Mutations in a minibinder against a PIN family toxin

A glutamate in a cluster of aspartates marked the binding site on this target, a putative PIN family toxin from a Pseudomonadota toxin-antitoxin system. All structures and outcomes described here were computational predictions, untested by experiment.

Target sequence: MTVAADGAVVSAPIVIDNNVVLDLLVFADPATALLKEQLAVGRWRWIATRSMRDELAAVLQYPHMQHVMAGRGVDPDQVLAAVEAGAQWLDPAPKASVTCKDKDDQKFIDLAVQHGAMLLSKDKAVLCMRKRLLALGVLAQIAIK

Starting binder, 84 residues: GEEEEFEEELEEEWEEILDDVFDLDGDGELSREERRFRRRMSRRRLNYMILFLLHYREKISEEEFERILELMREHVREIMRELQ

A model of the two together, with the target as the first chain:
Amino acid sequence: MTVAADGAVVSAPIVIDNNVVLDLLVFADPATALLKEQLAVGRWRWIATRSMRDELAAVLQYPHMQHVMAGRGVDPDQVLAAVEAGAQWLDPAPKASVTCKDKDDQKFIDLAVQHGAMLLSKDKAVLCMRKRLLALGVLAQIAIK
Amino acid sequence: GEEEEFEEELEEEWEEILDDVFDLDGDGELSREERRFRRRMSRRRLNYMILFLLHYREKISEEEFERILELMREHVREIMRELQ
Repeated sequence: MTVAADGAVVSAPIVIDNNVVLDLLVFADPATALLKEQLAVGRWRWIATRSMRDELAAVLQYPHMQHVMAGRGVDPDQVLAAVEAGAQWLDPAPKASVTCKDKDDQKFIDLAVQHGAMLLSKDKAVLCMRKRLLALGVLAQIAIK
Repeated sequence: GEEEEFEEELEEEWEEILDDVFDLDGDGELSREERRFRRRMSRRRLNYMILFLLHYREKISEEEFERILELMREHVREIMRELQ
């Protein structure tokens, strides 16, 4: 639902895996163009936890990532600042009733299930669970379409 | 579907690159220690090491690609030292 009775726009919750965040903010991947547009107009309420932010911060410090970002003129501090400003920061969610084969993906699934959020991820371990996640109210996909 | 087939093809290419990155002495084979270490790294961390290839491989010179691989190898060496 995107519009309340008084005309206010009610944004839907979205959980964005860091591999999609990198596409959005570092690589400017064309597949994220619609996501960027919809975030800018407030169509999505981007929700995240501190551990998701800490994971991104660590990835941005990898030597090859720093090399790639420097070549693209992308400042890792500005990437983190954009995430911190763009996301609503929440406590970690309780473990969902479904378990991802990759333990490090679980935090994104848990938060998405708790809020009935859309879950954007490129991770095969998450995407193979699409049917089970949909049964819990979570639409998991690679990109906004 | 098509997205799953695309990711499967990239996983095969990723595995070849990961083998190269973890072959720290360059002898064309992974030592027992290197194979054990690779298995201990999380899939997310491995995926982040090679994520740039989706966006860059066709756009960079072989020289630049080799430079990026060497940065990855240096990072692998650092992680191995931290975990010992």

The binder's third helix lay across the site. Its R44 reached the acidic cluster, while its Y48, L51, F52 and Y56 covered a more hydrophobic surface around target L22, F27, V59 and V68. The fourth helix rested on target Y62, P63, H64 and H67. Each mutant was made from the best binder so far, called the baseline.

The E3L, R44L, Y48M mutant was predicted to bind far less tightly than the baseline and had no reliable placement on the target. Binder E3 had made no steady contact, but R44 had formed salt bridges with target D17, E55, D105 and D123, and Y48 had lain against target L22 and V59 while hydrogen bonding to E55. Losing the charge, the phenol ring or both probably caused the drop.

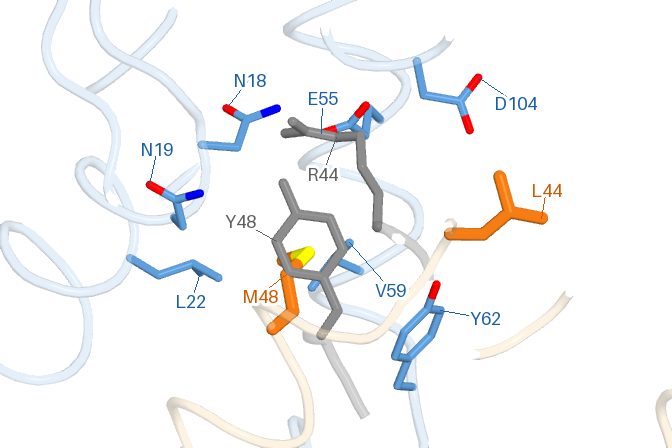
R44L and Y48M laid onto the earlier pose, with old side chains gray, new ones orange and target residues, including L22, E55 and V59, blue. The close-ups each come from a single predicted structure, whose polar contacts are dashed; the discussion ignores those that don't recur across predictions.

With H55R in the third helix, predicted binding improved over the baseline. The histidine had hydrogen bonded to target D23 and D29, whereas the arginine formed a salt bridge with D29. A full positive charge apparently outweighed both the nearness of target K122 and the loss of contacts from binder Y48 and Y56 to target N19 and R72, respectively. H55R was carried forward.

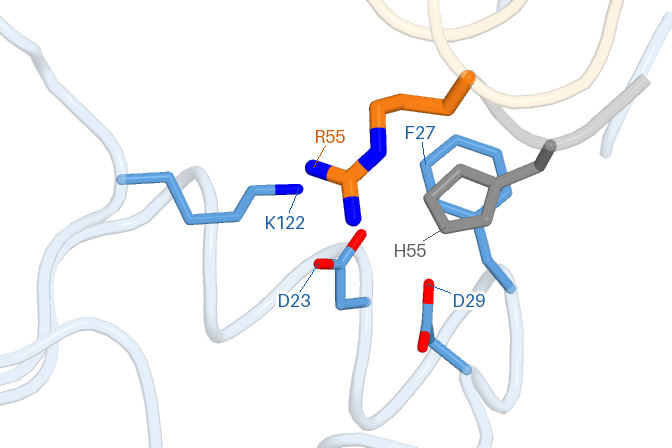
H55R beside target D23, F27, D29 and K122.

The W14A, E15D, E74R mutant's computed affinity decreased. None of these positions, in the first and fourth helices, touched the target steadily before or after. Elsewhere, binder L51 lost target F27 while other packing appeared, including binder F52 on target M65. Removing the tryptophan may have disturbed the fold, but the contacts offered no clear cause.

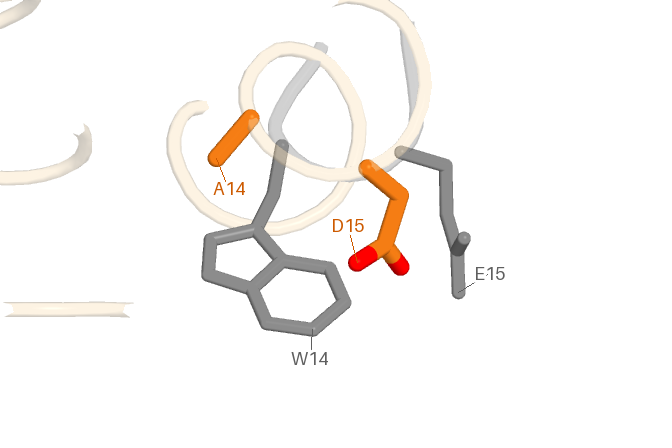
W14A and E15D, with no target residue near enough to draw.

With E74R alone, the modelled grip on the target loosened. Neither side chain made steady contact, though binder L51 again lost target F27. The effect seemed indirect, and this mutation might have contributed to the previous decline.

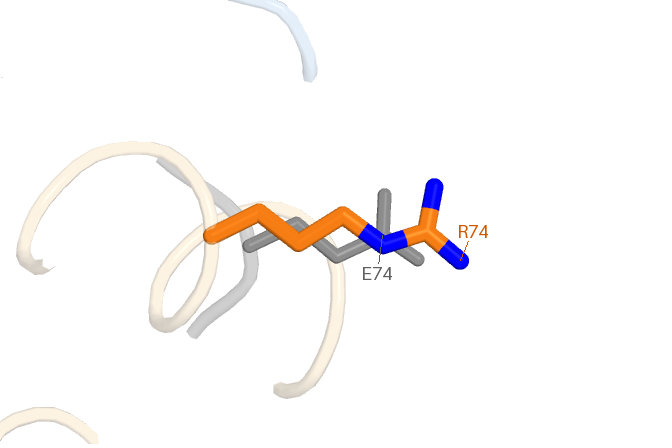
E74R, with no target residue in range.

The E4Q, R44S, L71V mutant was predicted to bind far less tightly, and no dependable complex emerged. Binder E4 had been outside the interface, and L71 had rested on target H64 and H67. The likeliest cause was R44S, since serine is too short to reach as arginine did and brings no charge, although the smaller valine may have added to the loss.

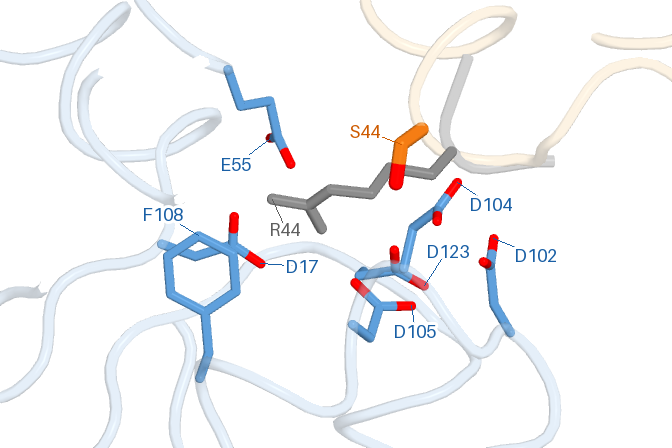
R44S laid onto the earlier pose, near target D17, E55, D105 and D123.

For M49L, I60V and E74R together, predicted binding improved, and all three entered the baseline. Binder M49 had made a backbone hydrogen bond with target H64, which L49 only grazed. Binder loop position 60 stayed off the target, and R74 brushed target P63. Their neighbours shifted, with binder L51 trading target F27 for N19 and K122, and binder F52 gaining target H64. Better seating of the third helix may have explained the gain, but no single mutation could be credited, and E74R alone had been unfavorable.

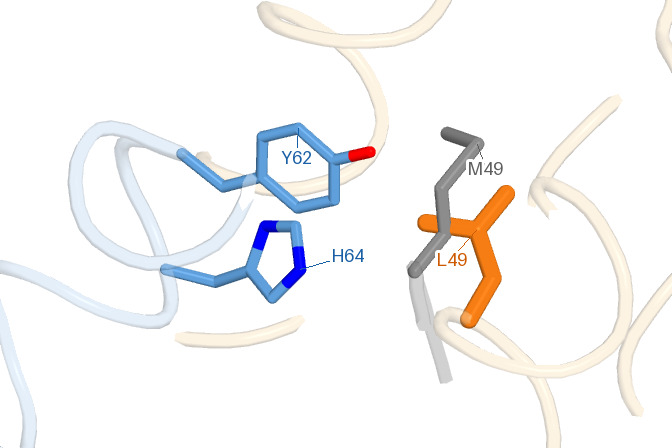
M49L beside target Y62 and H64.

The L10Y, S42R, R74W mutant's computed affinity decreased sharply. Binder position 10 lost its packing against target K124, while W74 settled on target P63. In the loop before the binder's third helix, R42 turned a glancing contact with target D104 into a salt bridge but came close to target K103. That repulsion may have mattered, though the three effects could not be separated.

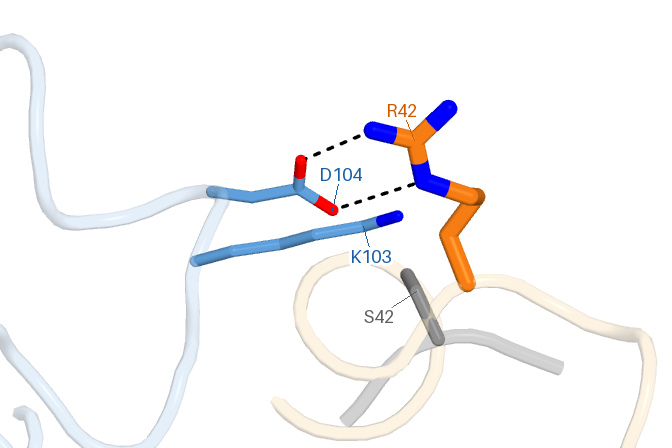
S42R beside target K103 and D104.

With F52Y, the modelled grip loosened greatly. The phenylalanine had nestled among target F27, H64, M65 and V68, and the tyrosine kept only F27 and V68. Binder L51 also lost target N19 and K122. This largely nonpolar pocket apparently could not take a hydroxyl without displacing the ring and its neighbours.

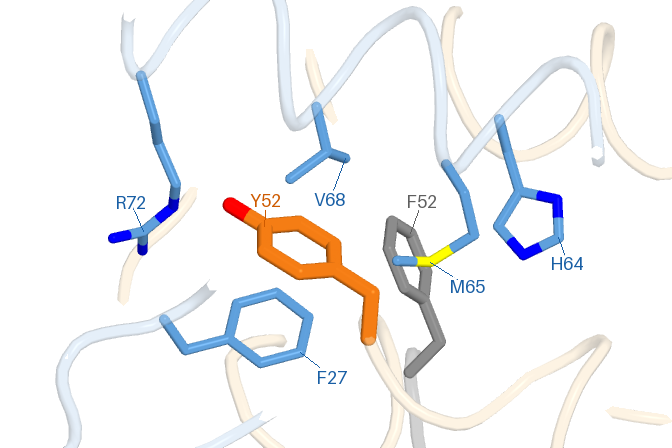
F52Y among target F27, H64, M65, V68 and R72.

The R44G mutant was predicted to bind far less tightly than the baseline, with no convincing bound position. Glycine removed the side chain that had paired with target D17, E55, D105 and D123 and leaned on D104 and F108. It may also have weakened the helix. Changing this one residue was enough to undo the modelled complex.

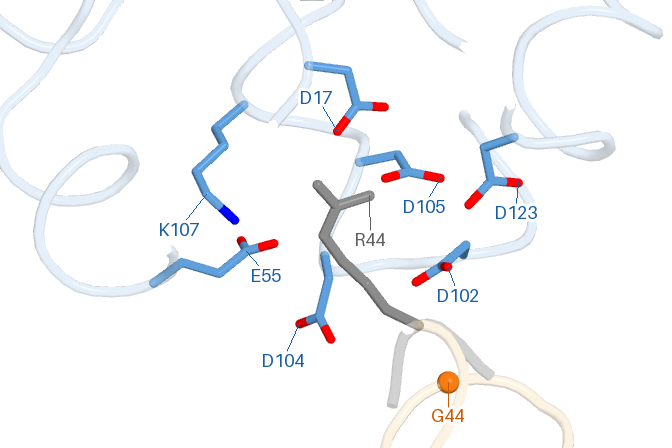
R44G with target D17, E55, D105, D123 and their neighbours.

For E7R, R44T and Y48L, predicted binding deteriorated severely, and the binder's placement became uncertain. Binder E7 had only skimmed target C128, so the other two mutations were the stronger suspects. Threonine could not replace the arginine's salt bridges, and leucine could not supply the tyrosine's hydrogen bond to target E55.

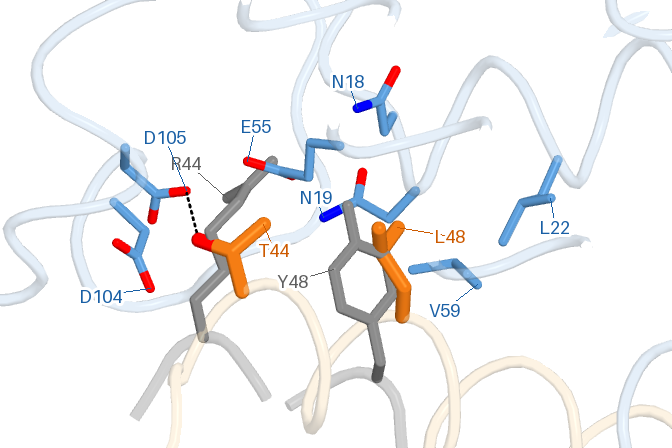
R44T and Y48L near target N18, L22, E55, V59 and D105.

The R44K mutant's computed affinity was roughly maintained, and the baseline kept its arginine. Lysine preserved the salt bridges with target D17, E55 and D105 and the backbone hydrogen bond with D102, while giving up D123 and F108. This suggested that a positive charge on a long side chain mattered more than arginine's particular shape.

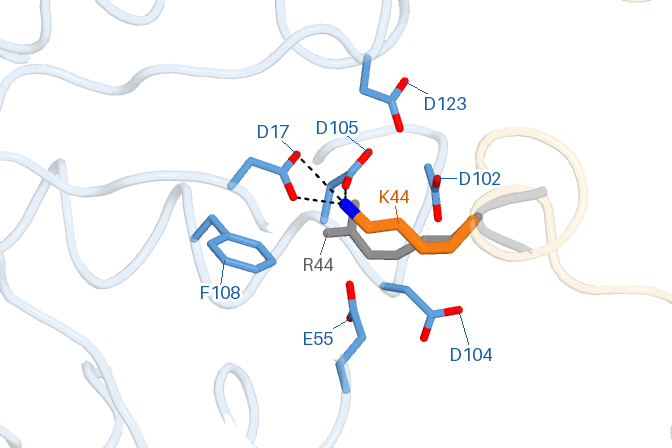
R44K among target D17, E55, D105, F108 and D123.

With R44Y, the modelled grip loosened drastically, leaving no trustworthy arrangement of the two proteins. Tyrosine offered bulk and a hydroxyl but no counter-charge for the target's clustered carboxylates, which probably explained why it fared so differently from lysine.

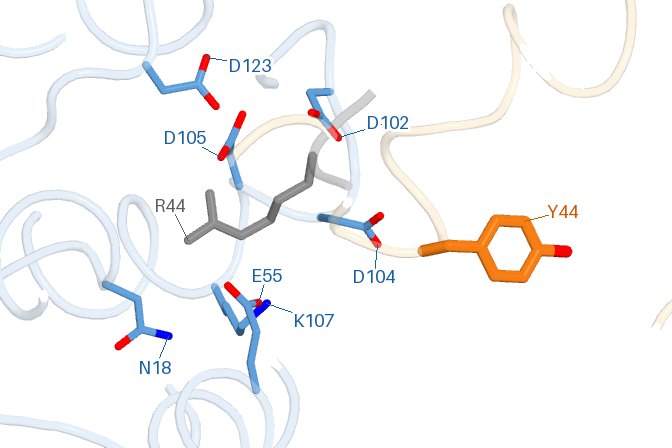
R44Y laid onto the earlier pose, near target E55, D104, D105 and D123.

The L49Q, R55K, R67A mutant was predicted to bind far less tightly and could not be placed reliably. In the baseline, binder R55 by now bridged both target D23 and D29 and lay against F27. Binder R67 rested on target H67, and binder L49 grazed target H64. Lysine kept the charge at position 55, so the loss may have come from its different shape, from the other mutations or from their sum.

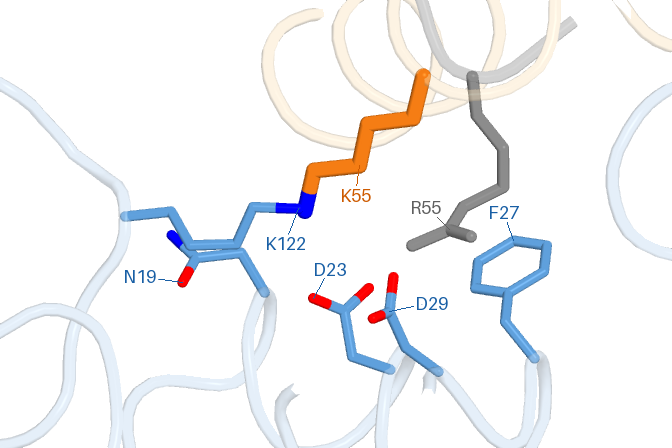
R55K laid onto the earlier pose, near target D23, F27, D29 and K122.

For R43D, R45E and M80R, predicted binding improved, and this mutant became the baseline. Binder E45 hydrogen bonded to target Y62, which the arginine had scarcely reached. Binder D43 kept the packing against target D102, position 80 remained off the interface, and binder E11 gained a salt bridge with target K124. The new bonds may have helped, as may reduced crowding of positive charge around binder R44, but the mutations were not tried separately.

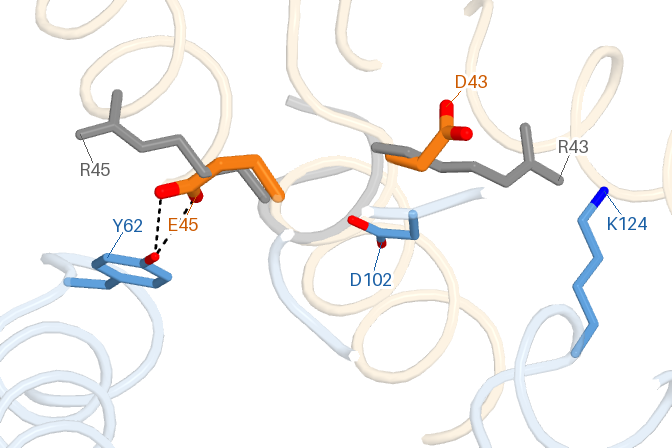
R43D and R45E with target Y62, D102 and K124.

The L51V mutant's computed affinity decreased. The leucine had fitted against target N19 and K122, whereas valine made only slight contact with K122. Valine was probably too short to fill the space, and its branching is also less suited to a helix.

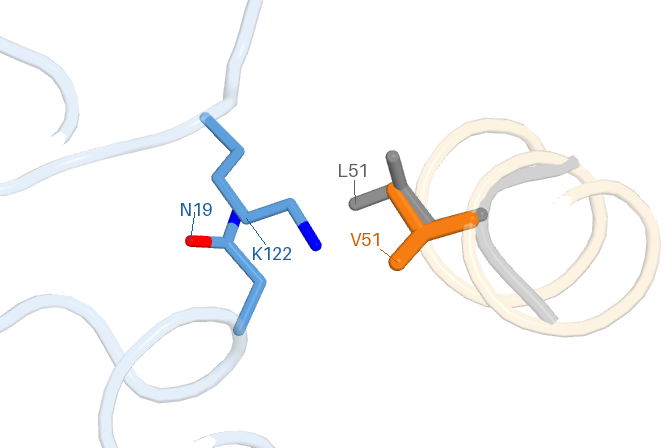
L51V beside target N19 and K122.

When R44Y was tried on this newer baseline, the modelled grip again loosened greatly, with no credible complex. The gains around binder position 44 evidently could not make up for its lost salt bridges.

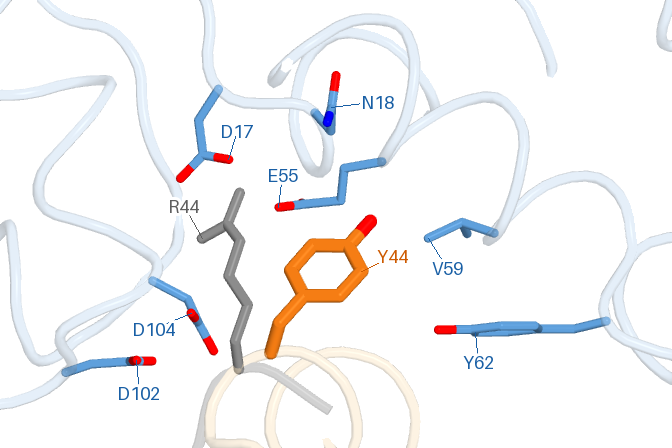
R44Y laid onto the earlier pose, near target D17, E55, Y62 and D104.

The R38M, L53M, R57F mutant was predicted to bind far less tightly, and no well-defined binding mode remained. The original residues, in the binder's second helix, third helix and the following loop, had made no steady target contact. The interface therefore did not explain the result, though a disturbed binder fold was possible.

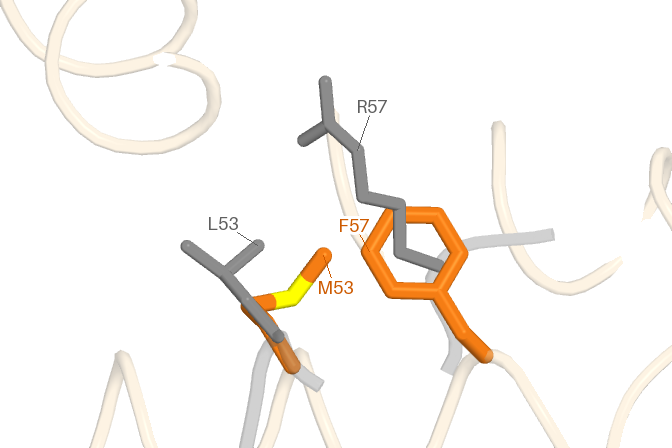
L53M and R57F, with no target residue close enough to show.

For E9L, I50V and L51V, predicted binding deteriorated markedly. Binder positions 9 and 50 stayed off the target, and position 51 lost both target N19 and K122. Binder E45 also lost its hydrogen bond to target Y62, and binder D43 approached the like charge of target D102. The drop exceeded that of L51V alone, suggesting a further cost from the other mutations, perhaps from adjacent valines in a helix.

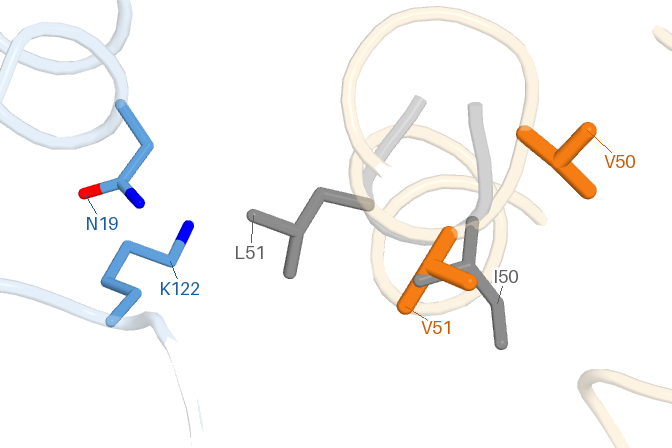
I50V and L51V near target N19 and K122.

The L10Y mutant's computed affinity stayed about the same, and the mutation was not kept. The tyrosine, in the first helix, packed against target K124 where leucine now had no steady contact, but binder E11 lost its salt bridge to that lysine. The exchange appeared to cancel out. It also hinted that S42R or R74W lay behind the earlier decline involving L10Y, although the baseline had since changed.

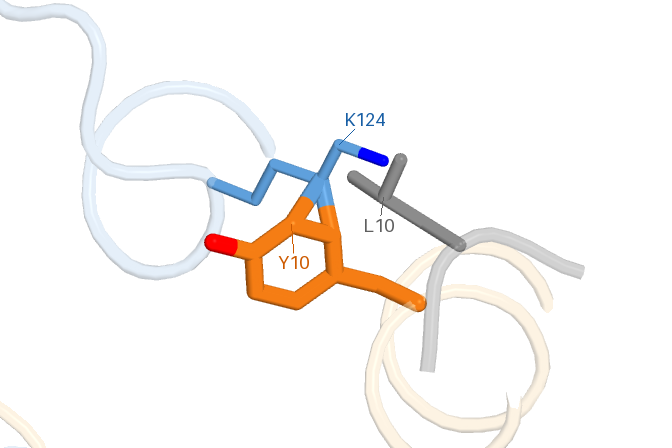
L10Y beside target K124.

The best design carried R43D, R45E, M49L, H55R, I60V, E74R and M80R. It had a confidently modelled interface and was predicted to bind far better than the starting binder.

Final binder: GEEEEFEEELEEEWEEILDDVFDLDGDGELSREERRFRRRMSDRELNYLILFLLRYREKVSEEEFERILELMRRHVREIRRELQ

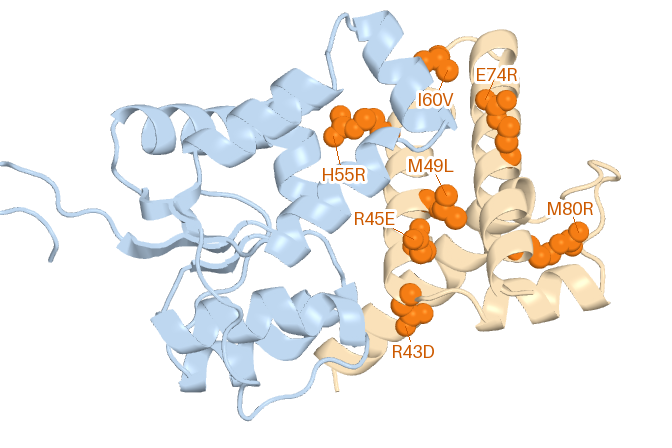
The final complex, with the target pale blue, the binder pale orange and side chains that differ from the start as orange spheres.

Above all, the predictions favored a long, positive side chain at binder position 44, facing target D17, E55, D105 and D123. Arginine and lysine both served, while every mutant with a neutral residue there fared far worse. They also preferred arginine to histidine at binder position 55, beside target D23 and D29. Between these charged anchors they favored leucine at 51 against target N19 and K122, and phenylalanine at 52 among target F27, H64, M65 and V68.

Binder Y48 appeared to suit target L22, V59 and E55, though it was never changed alone. Further support came from binder E45 on target Y62, binder E11 on target K124, and the fourth helix along target Y62 to V68. The predictions argued against removing the charge at binder position 44, shortening 51 or adding a hydroxyl at 52, and against assuming that residues outside the interface could be changed freely.